Interviewer: The site on this target, a DUF2750 domain-containing protein from Gammaproteobacteria, mixes acidic side chains that prefer water with hydrophobic ones that prefer burial. How does a nanobody accommodate both?

The target is: MTNELSTDQRVALLVAPDAERLTYFVEKVKESKEVWSLSNEEGYVMVETDDGDCVMVWPDAEFAAQWAVDEWDDCEPVGIALEEFQSTWIPSLEKDEITLAVFPNIEDEGRLTSASELKVLLEG

The starting nanobody is: EVQLVESGGGLVQPGGSLTLSCAASGFTIILYNMAWYRQAPGKKRELVAGINHLGRTKYMDSVKGRFTISRDNAKNSVYLQMNSLRAEDTAVYYCAAKNAFYRSGPEGELYWGQGTLVTVSS

Predicted complex (target, then binder):
């Protein structure tokens, strides 16, 4: 039924463990058929971590928009059709060994997930 | 392998028009910022027009209003419509692609096509 979360539900997800946020992301994206990321005119935001480069993805535009602050205040949420994400993003990220930060919250980047792992989760 | 193949160049009179095409293979342009550059003999290669991954465009001042860059992600192709051509537009035109992931620090390298010659002459 509802695609919209209440304020209380959003806060609960933001403080949930990264594994729970990953589970929610996969379920929501399969339902909505959309993956959200953050981009400015030069590209989608990529973050350098100790384990390599990663890109951030979110289950909806509002969660992504919360990251459009400080150094990313020139960015906006961008929606990607799930079919496009699976056919273009996943293979490209696998090739370049770029991981994903799935549903990070403001206080941490969350759990990094390989493109290969996310591919399997989205197909399951 | 990544390839960009330009076509559509040729000889045209001043005031004429040409459409350049760039077909990409080995990757999908959806995750790339695309551009046309040109290089006249003895000159530096210069950016003519760019179109980013979101479809937003930029143009060098001398071609603004005369040239239009566009992309067709479904055909994996980029186009440059050149109108009101002038003799100074004579150059080899190159298609270029750059990965559209933004980060601070060194930019990724541009991929280049072989180029297509445009000659504007009476």
């Amino acid at each position: 039924m509802t695609n919209e979360l209440s304020t209380d539900q959003r806060v609960a997800l933001l403080v949930a463990p990264d594994a729970e946020r990953l589970t929610y992301f996969v379920e929501k994206v399969k339902e909505s058929k959309e993956v959200w990321s953050l981009s400015n005119e030069e590209g989608y935001v990529m973050v350098e971590t100790d384990d390599g480069d990663c890109v951030m993805v979110w289950p909806d535009a509002e969660f992504a928009a919360q990251w459009a602050v400080d150094e990313w205040d020139d960015c906006e949420p961008v929606g990607i059709a799930l079919e496009e994400f699976q056919s273009t993003w996943i293979p490209s990220l696998e090739k370049d060994e770029i991981t994903l930060a799935v549903f990070p919250n403001i206080e941490d980047e969350g759990r990094l997930t390989s493109a290969s792992e996310l591919k399997v989760l989205l197909e399951g | 392998e990544v390839q960009l193949v330009e076509s559509g160049g040729g000889l045209v009179q001043p005031g004429g028009s040409l459409t350049l095409s760039c077909a990409a293979s080995g990757f999908t342009i959806i995750l790339y910022n695309m551009a046309w550059y040109r290089q006249a003999p003895g000159k530096k290669r210069e950016l003519v027009a760019g179109i980013n991954h979101l479809g937003r465009t930029k143009y060098m001042d001398s071609v603004k209003g005369r040239f239009t860059i566009s992309r067709d992600n479904a055909k994996n192709s980029v186009y440059l419509q050149m109108n009101s051509l002038r003799a100074e537009d004579t150059a080899v035109y190159y298609c270029a692609a750059k990965n559209a992931f933004y980060r601070s620090g060194p930019e990724g390298e541009l991929y280049w096509g072989q180029g297509t010659l445009v000659t504007v002459s009476s």

Designer: We can compare each mutant with the best design so far, the template. All structures and outcomes here are computed predictions of binding, not measurements. Mutations are always in the binder, and numbering runs sequentially along each chain, without an antibody scheme.

Interviewer: How would L31V/A100K change the interaction with the target?

Designer: It is predicted to weaken it greatly. In the template, CDR1's L31 rests against target Y44 and W89, while CDR3's A100 pairs its backbone with that of Y44. The mutant cannot be placed reliably. Valine may be too short or lysine too bulky, but their effects cannot be separated.

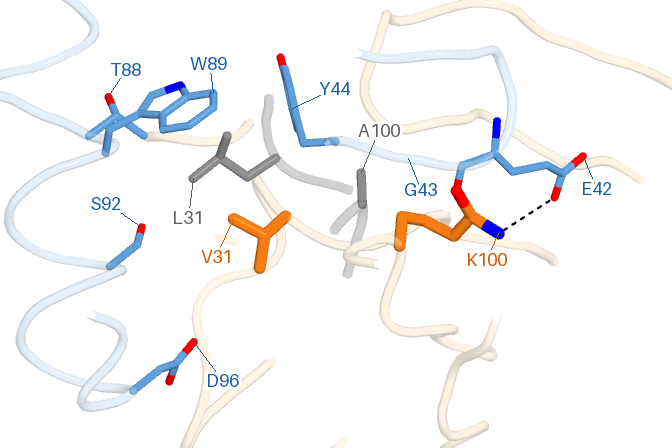
L31V/A100K near target Y44 and W89, with old side chains gray, new ones orange and target residues blue. Here and below, any dashes link polar atoms that lie close in one sampled model; the text goes by what most predictions agree on, which may be fewer bonds.

Interviewer: With L54I/Y102L, would the complex be more or less stable?

Designer: Less stable, by prediction. L54 in CDR2 touches target V78. Y102 in CDR3 lies along target N40, E42 and G43, with backbone hydrogen bonds to Y44 and M46. Both replacements are hydrophobic but differently shaped, and without a dependable structure I cannot say which fits poorly.

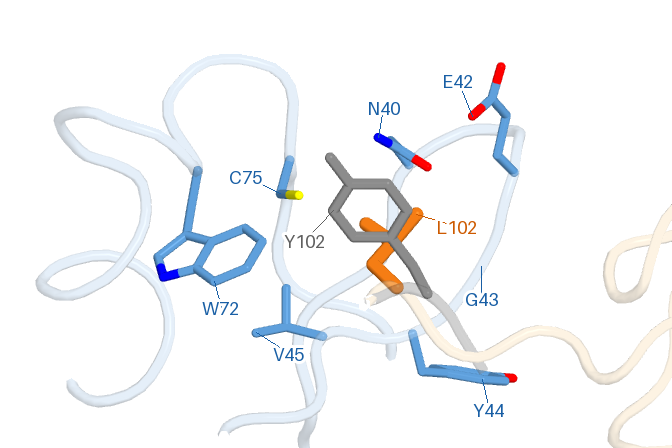
Y102L beside target N40, E42, G43 and Y44.

Interviewer: Is L54I/K58L/F101R predicted to strengthen or weaken binding?

Designer: To weaken it severely, leaving the binding geometry uncertain. Binder L54 again changes shape, while K58 has no lasting contact to lose. CDR3's F101 normally nestles against target Y44, M46 and V55. Putting charged arginine in that hydrophobic patch is a plausible cost, though it isn't isolated here.

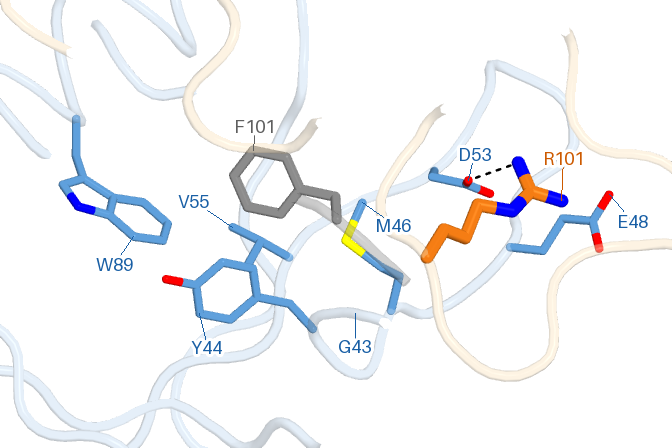
F101R among target Y44, M46 and V55.

Interviewer: Is N52S/H53F/F101Q something I'd regret ordering?

Designer: Probably; predicted binding gets far worse. In the template's CDR2, N52 hydrogen-bonds to the target's E41 backbone, and H53 bonds to target S39 while touching G43 and Y44. Serine has less reach, phenylalanine lacks histidine's polar nitrogens, and glutamine removes the ring at 101. Any could contribute, and no reliable placement emerges.

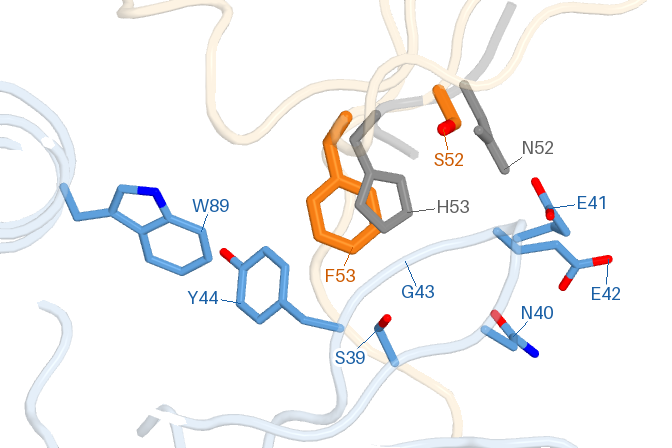
N52S/H53F near target S39, E41 and Y44.

Interviewer: What is the expected affinity change for N33H/Y102F/R103F?

Designer: A large decrease. CDR1's N33 normally hydrogen-bonds to the target's E42 backbone, and CDR3's R103 touches target M46 and forms a salt bridge with D53. Phenylalanine cannot replace that charge pairing, histidine alters the bonding geometry, and 102 loses its hydroxyl. The mutant's structure is too uncertain to apportion blame.

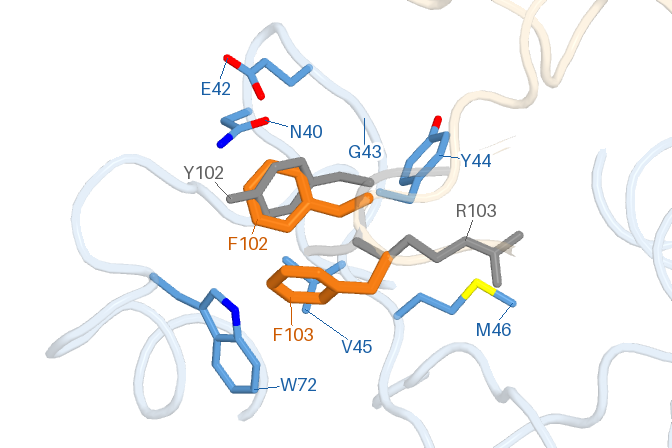
Y102F/R103F near target N40, Y44 and M46.

Interviewer: What would T28P/S104R do to the interaction?

Designer: It is predicted to strengthen it, and this becomes the template. In CDR1, T28 only grazes target T88, whereas proline settles against it. In CDR3, S104 has no regular partner, but arginine reaches target W72, bonds to the E71 backbone and pairs with D74. Binder R103 also gains a salt bridge to target E48. Engaging the acidic loop probably helps, although proline may share the credit.

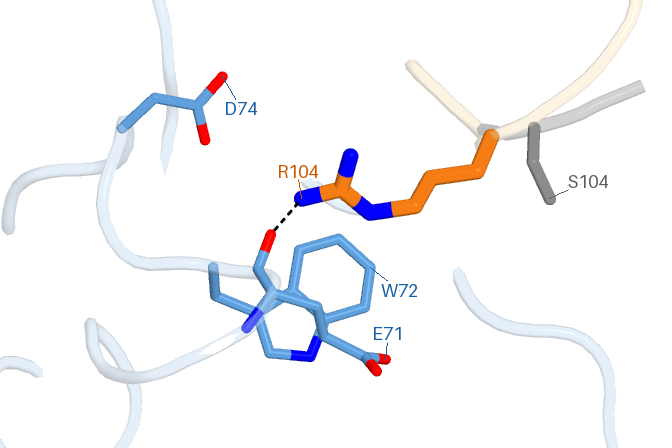
S104R with target E71, W72 and D74.

Interviewer: If P106E went in, would the complex be more or less stable?

Designer: More stable in the model, so P106E is carried forward. Neither residue at this CDR3 position holds a target contact. Elsewhere, binder Y102 gains contact with target V45, while binder R56 and R103 lose some packing. Removing proline might let the loop adjust, but the contacts don't explain the gain.

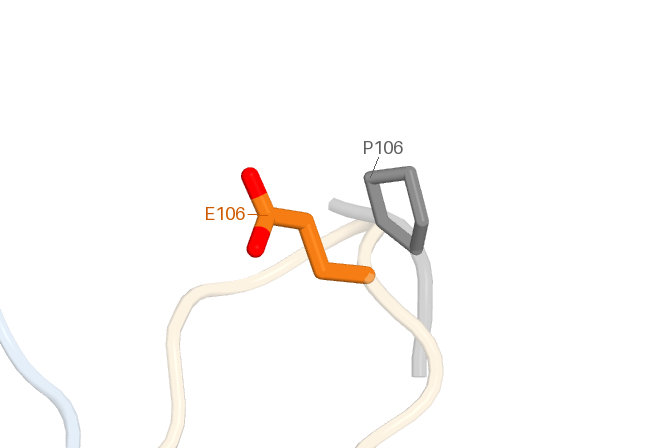
P106E, with no target residue near enough to draw.

Interviewer: Should L54G/R104E strengthen or weaken binding?

Designer: The prediction is weaker binding. Glycine gives up the contact with target V78, and glutamate loses arginine's links to target E71 and D74. Repulsion from that acidic loop is a reasonable inference, though the missing leucine may matter too.

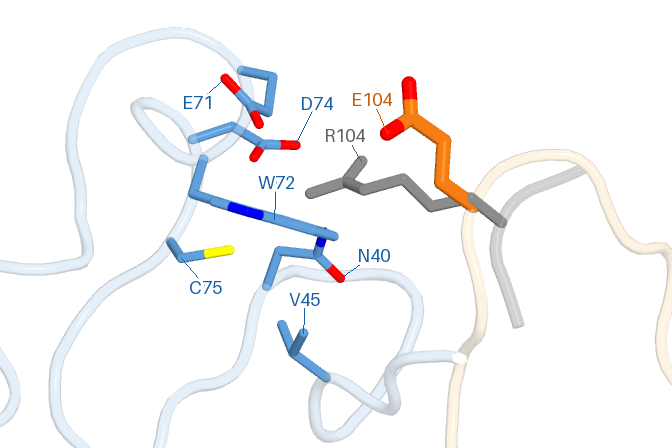
R104E near target E71, W72 and D74.

Interviewer: Would I regret ordering L31F?

Designer: Probably; modelled binding gets worse. Phenylalanine keeps leucine's contacts with target T88 and W89 and adds S92. However, binder L54 loses target V78, binder F101 loses target L93, and binder Y102 loses its hydrogen bond to target N40. The larger ring may gain local contact at the expense of the overall fit.

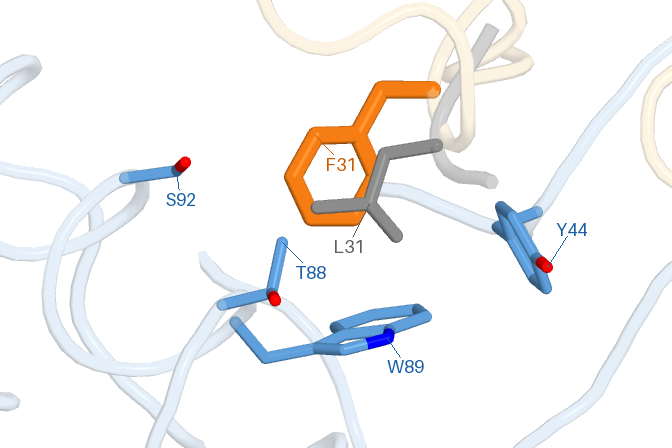
L31F beside target T88, W89 and S92.

Interviewer: What affinity change is expected for Y32F/Y102F?

Designer: None to speak of, so the template stays. CDR1 position 32 has no persistent contact either way. At 102, phenylalanine loses the hydrogen bond to target N40 but preserves the ring packing and backbone bonds. Both hydroxyls appear dispensable here.

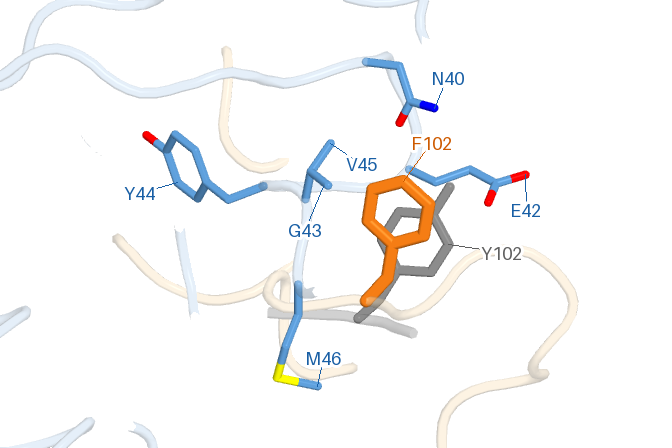
Y102F alongside target N40, Y44, V45 and M46.

Interviewer: How would Y102M affect the interaction?

Designer: By prediction, it likely wouldn't change it. Methionine loses the hydrogen bond to target N40 and packing against Y44 and V45, yet still covers N40, E42 and G43. The backbone bonds survive, suggesting that a flexible side chain can substitute for the ring. The template keeps tyrosine.

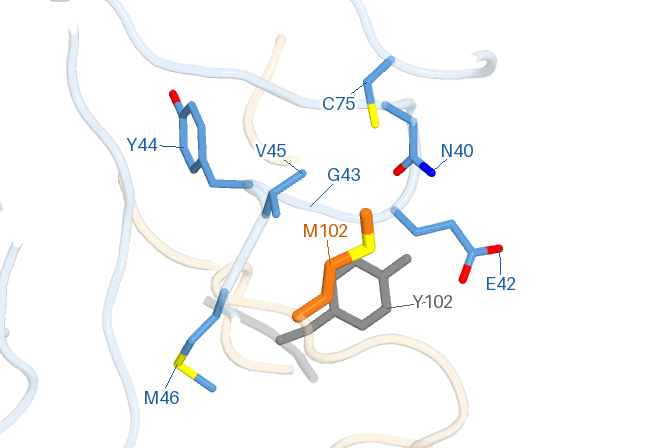
Y102M next to target N40, E42 and G43.

Interviewer: Would Y102F/R104G make the complex more or less stable?

Designer: Less stable, as computed. Binder F102 keeps its packing without the bond to target N40, but glycine abandons target E71 and D74. Since Y102F is tolerated alongside Y32F, losing arginine is the likelier cause, perhaps compounded by glycine's flexibility.

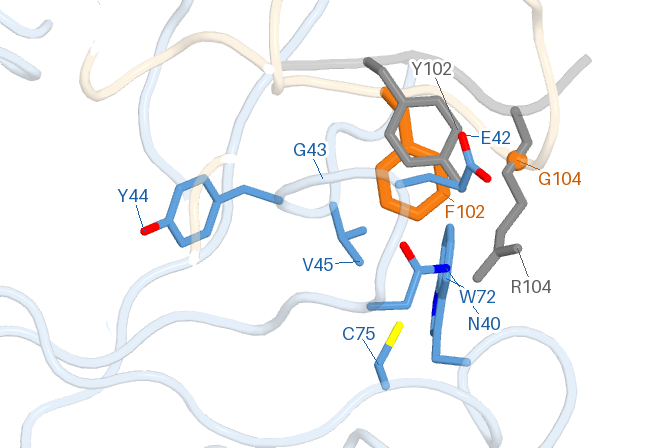
Y102F/R104G near target N40, V45 and W72.

Interviewer: Is I30A/N99S predicted to strengthen or weaken binding?

Designer: Neither; it stays about the same, and the template stands. CDR1's I30 leans on target E84 and T88, which alanine only skims. In CDR3, serine loses N99's faint contact with target D96. The backbone of binder G26 gains a hydrogen bond to target K95, which might offset the reduced packing.

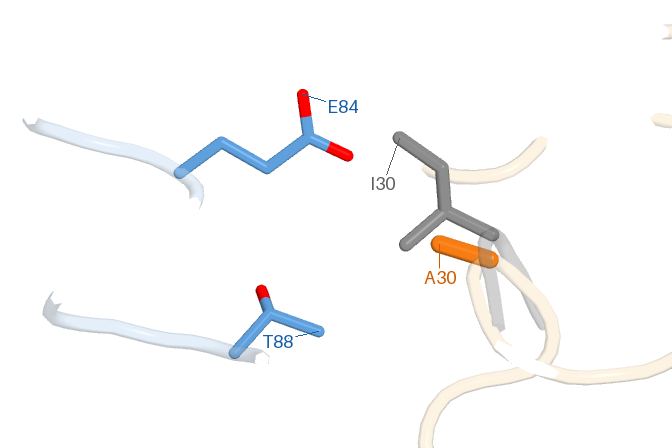
I30A with target E84 and T88.

Interviewer: Binding-wise, would R104Y be an order to regret?

Designer: Not really; predicted binding is about unchanged. Arginine's salt bridge to target D74 and bond to E71 give way to hydrogen bonds with N40 and D74, plus packing against V45, W72 and D74. Meanwhile, binder Y102 loses its own bond to target N40 and contact with V45. It looks like an even trade, and the template keeps arginine.

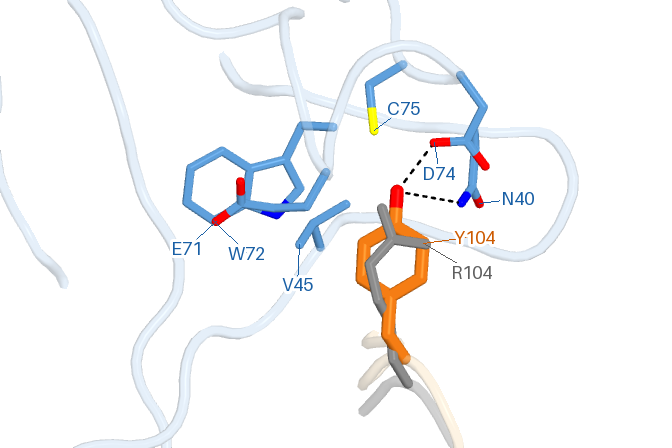
R104Y among target N40, V45, W72 and D74.

Interviewer: What is the expected affinity change for N99S/Y102F/R104Y?

Designer: An increase, and all three enter the template. Binder Y104 lies against target V45, W72 and D74 and hydrogen-bonds to D74, while binder F102 retains its packing, including on target V45. Position 99 shifts its light touch from target D96 to E42, and binder K98 gains a salt bridge to E42. Each mutation has appeared in a neutral mutant, so the benefit seems to depend on combination. Perhaps removing the hydroxyl at 102 lets the rings share this surface.

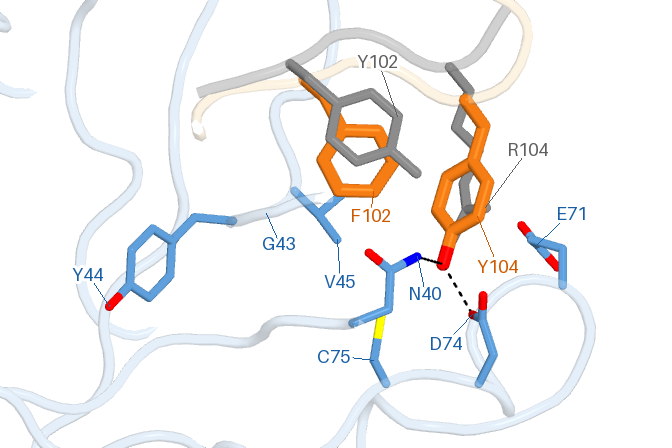
Y102F/R104Y with target N40, V45 and D74.

Interviewer: How would I30P/F102Y change the interaction?

Designer: It is expected to weaken it. Proline loses isoleucine's contact with target T88 and only brushes E84. Tyrosine keeps the backbone bonds but loses packing against target Y44 and V45. That fits the idea of competing tyrosines at 102 and 104, but proline could also distort CDR1.

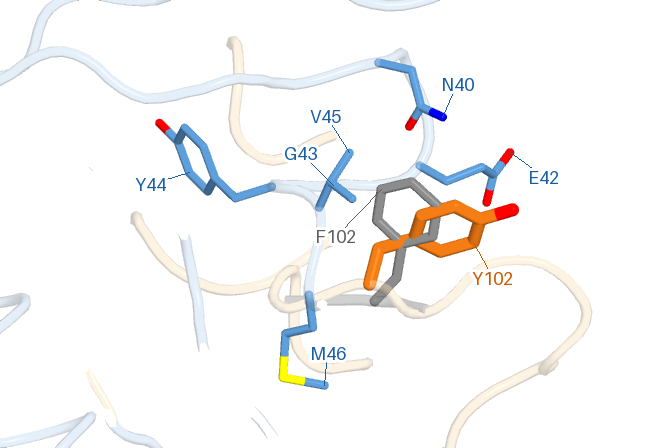
F102Y beside target N40, Y44 and V45.

Interviewer: With L31Y/K98E, is the complex more or less stable?

Designer: Far less stable, by prediction. Tyrosine still contacts target T88 and W89 and adds hydrogen bonds to them, but binder P28 loses its hold on T88. Glutamate removes K98's salt bridge to target E42. Crowding at the helix and charge repulsion are both plausible, and neither is isolated.

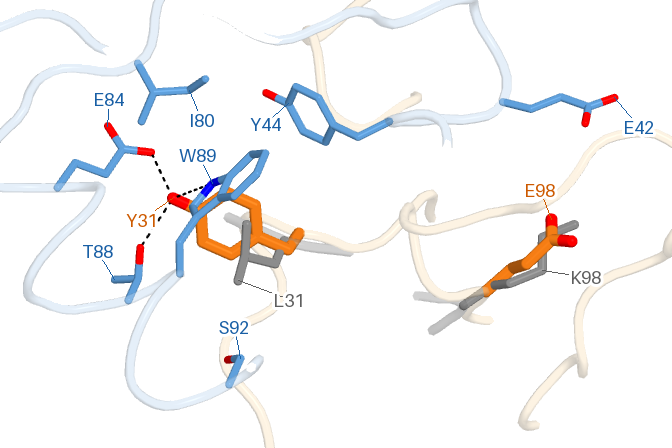
L31Y/K98E near target E42, T88 and W89.

Interviewer: Is R56W predicted to strengthen or weaken binding?

Designer: Neither, so the template is unchanged. CDR2's R56 forms a salt bridge with target E41, whereas tryptophan rests against that residue. Packing may compensate for the lost charge pair, or the pair may contribute little.

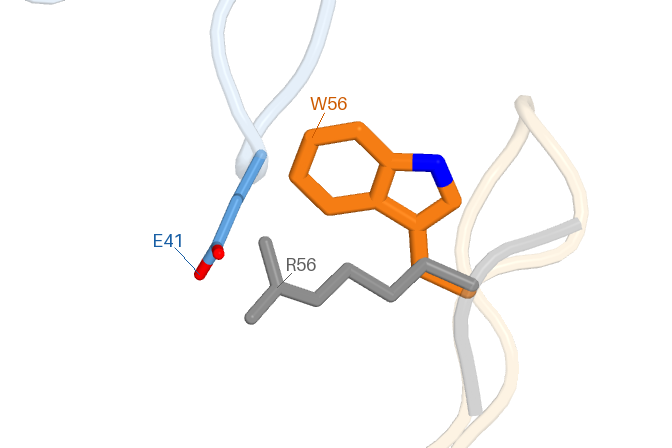
R56W beside target E41.

Interviewer: Which design comes out best overall?

Designer: The one carrying T28P/N99S/Y102F/S104Y/P106E relative to the start. Its predicted binding is far better, and its interface is modelled with confidence.

Its sequence is: EVQLVESGGGLVQPGGSLTLSCAASGFPIILYNMAWYRQAPGKKRELVAGINHLGRTKYMDSVKGRFTISRDNAKNSVYLQMNSLRAEDTAVYYCAAKSAFFRYGEEGELYWGQGTLVTVSS

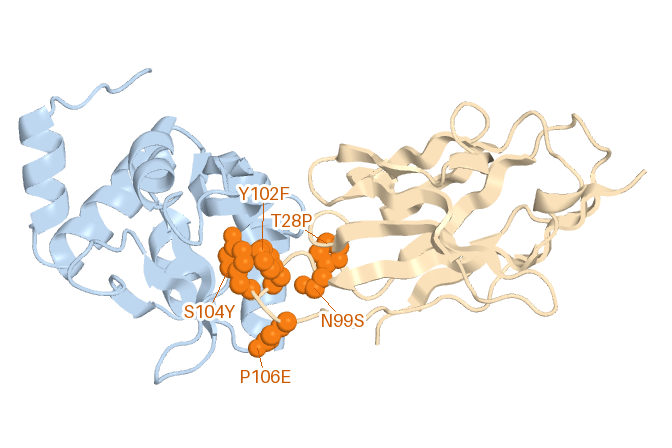
The final complex, with the target pale blue, the binder pale orange and side chains that differ from the start as orange spheres.

Interviewer: So what does this target want from a binder?

Designer: The predictions favor a CDR3 whose backbone, at 100 and 102, pairs with target Y44 and M46. Around that pairing, binder F101 occupies a hydrophobic patch and R103 pairs with target D53. Position 104 does best engaging the loop around target D74, through arginine or tyrosine, with tyrosine preferred in combination with binder S99 and F102. Glutamate is favored over proline at 106, for unclear reasons.

In CDR1, the favored design sets P28, I30 and L31 against the target helix, with leucine preferred to phenylalanine at 31. Binder N33, N52, H53 and K98 supply polar partners for the target's S39 to E42 stretch, and binder L54 covers target V78. There is some latitude, since tryptophan at 56 and methionine at 102 are each tolerated in their templates.

The predictions argue against large rings at 31, lysine at 100, polar or charged replacements for F101, acidic residues at 98 or 104, and glycine at 104. Most of those warnings come from combined mutations, so they are less certain for any one position.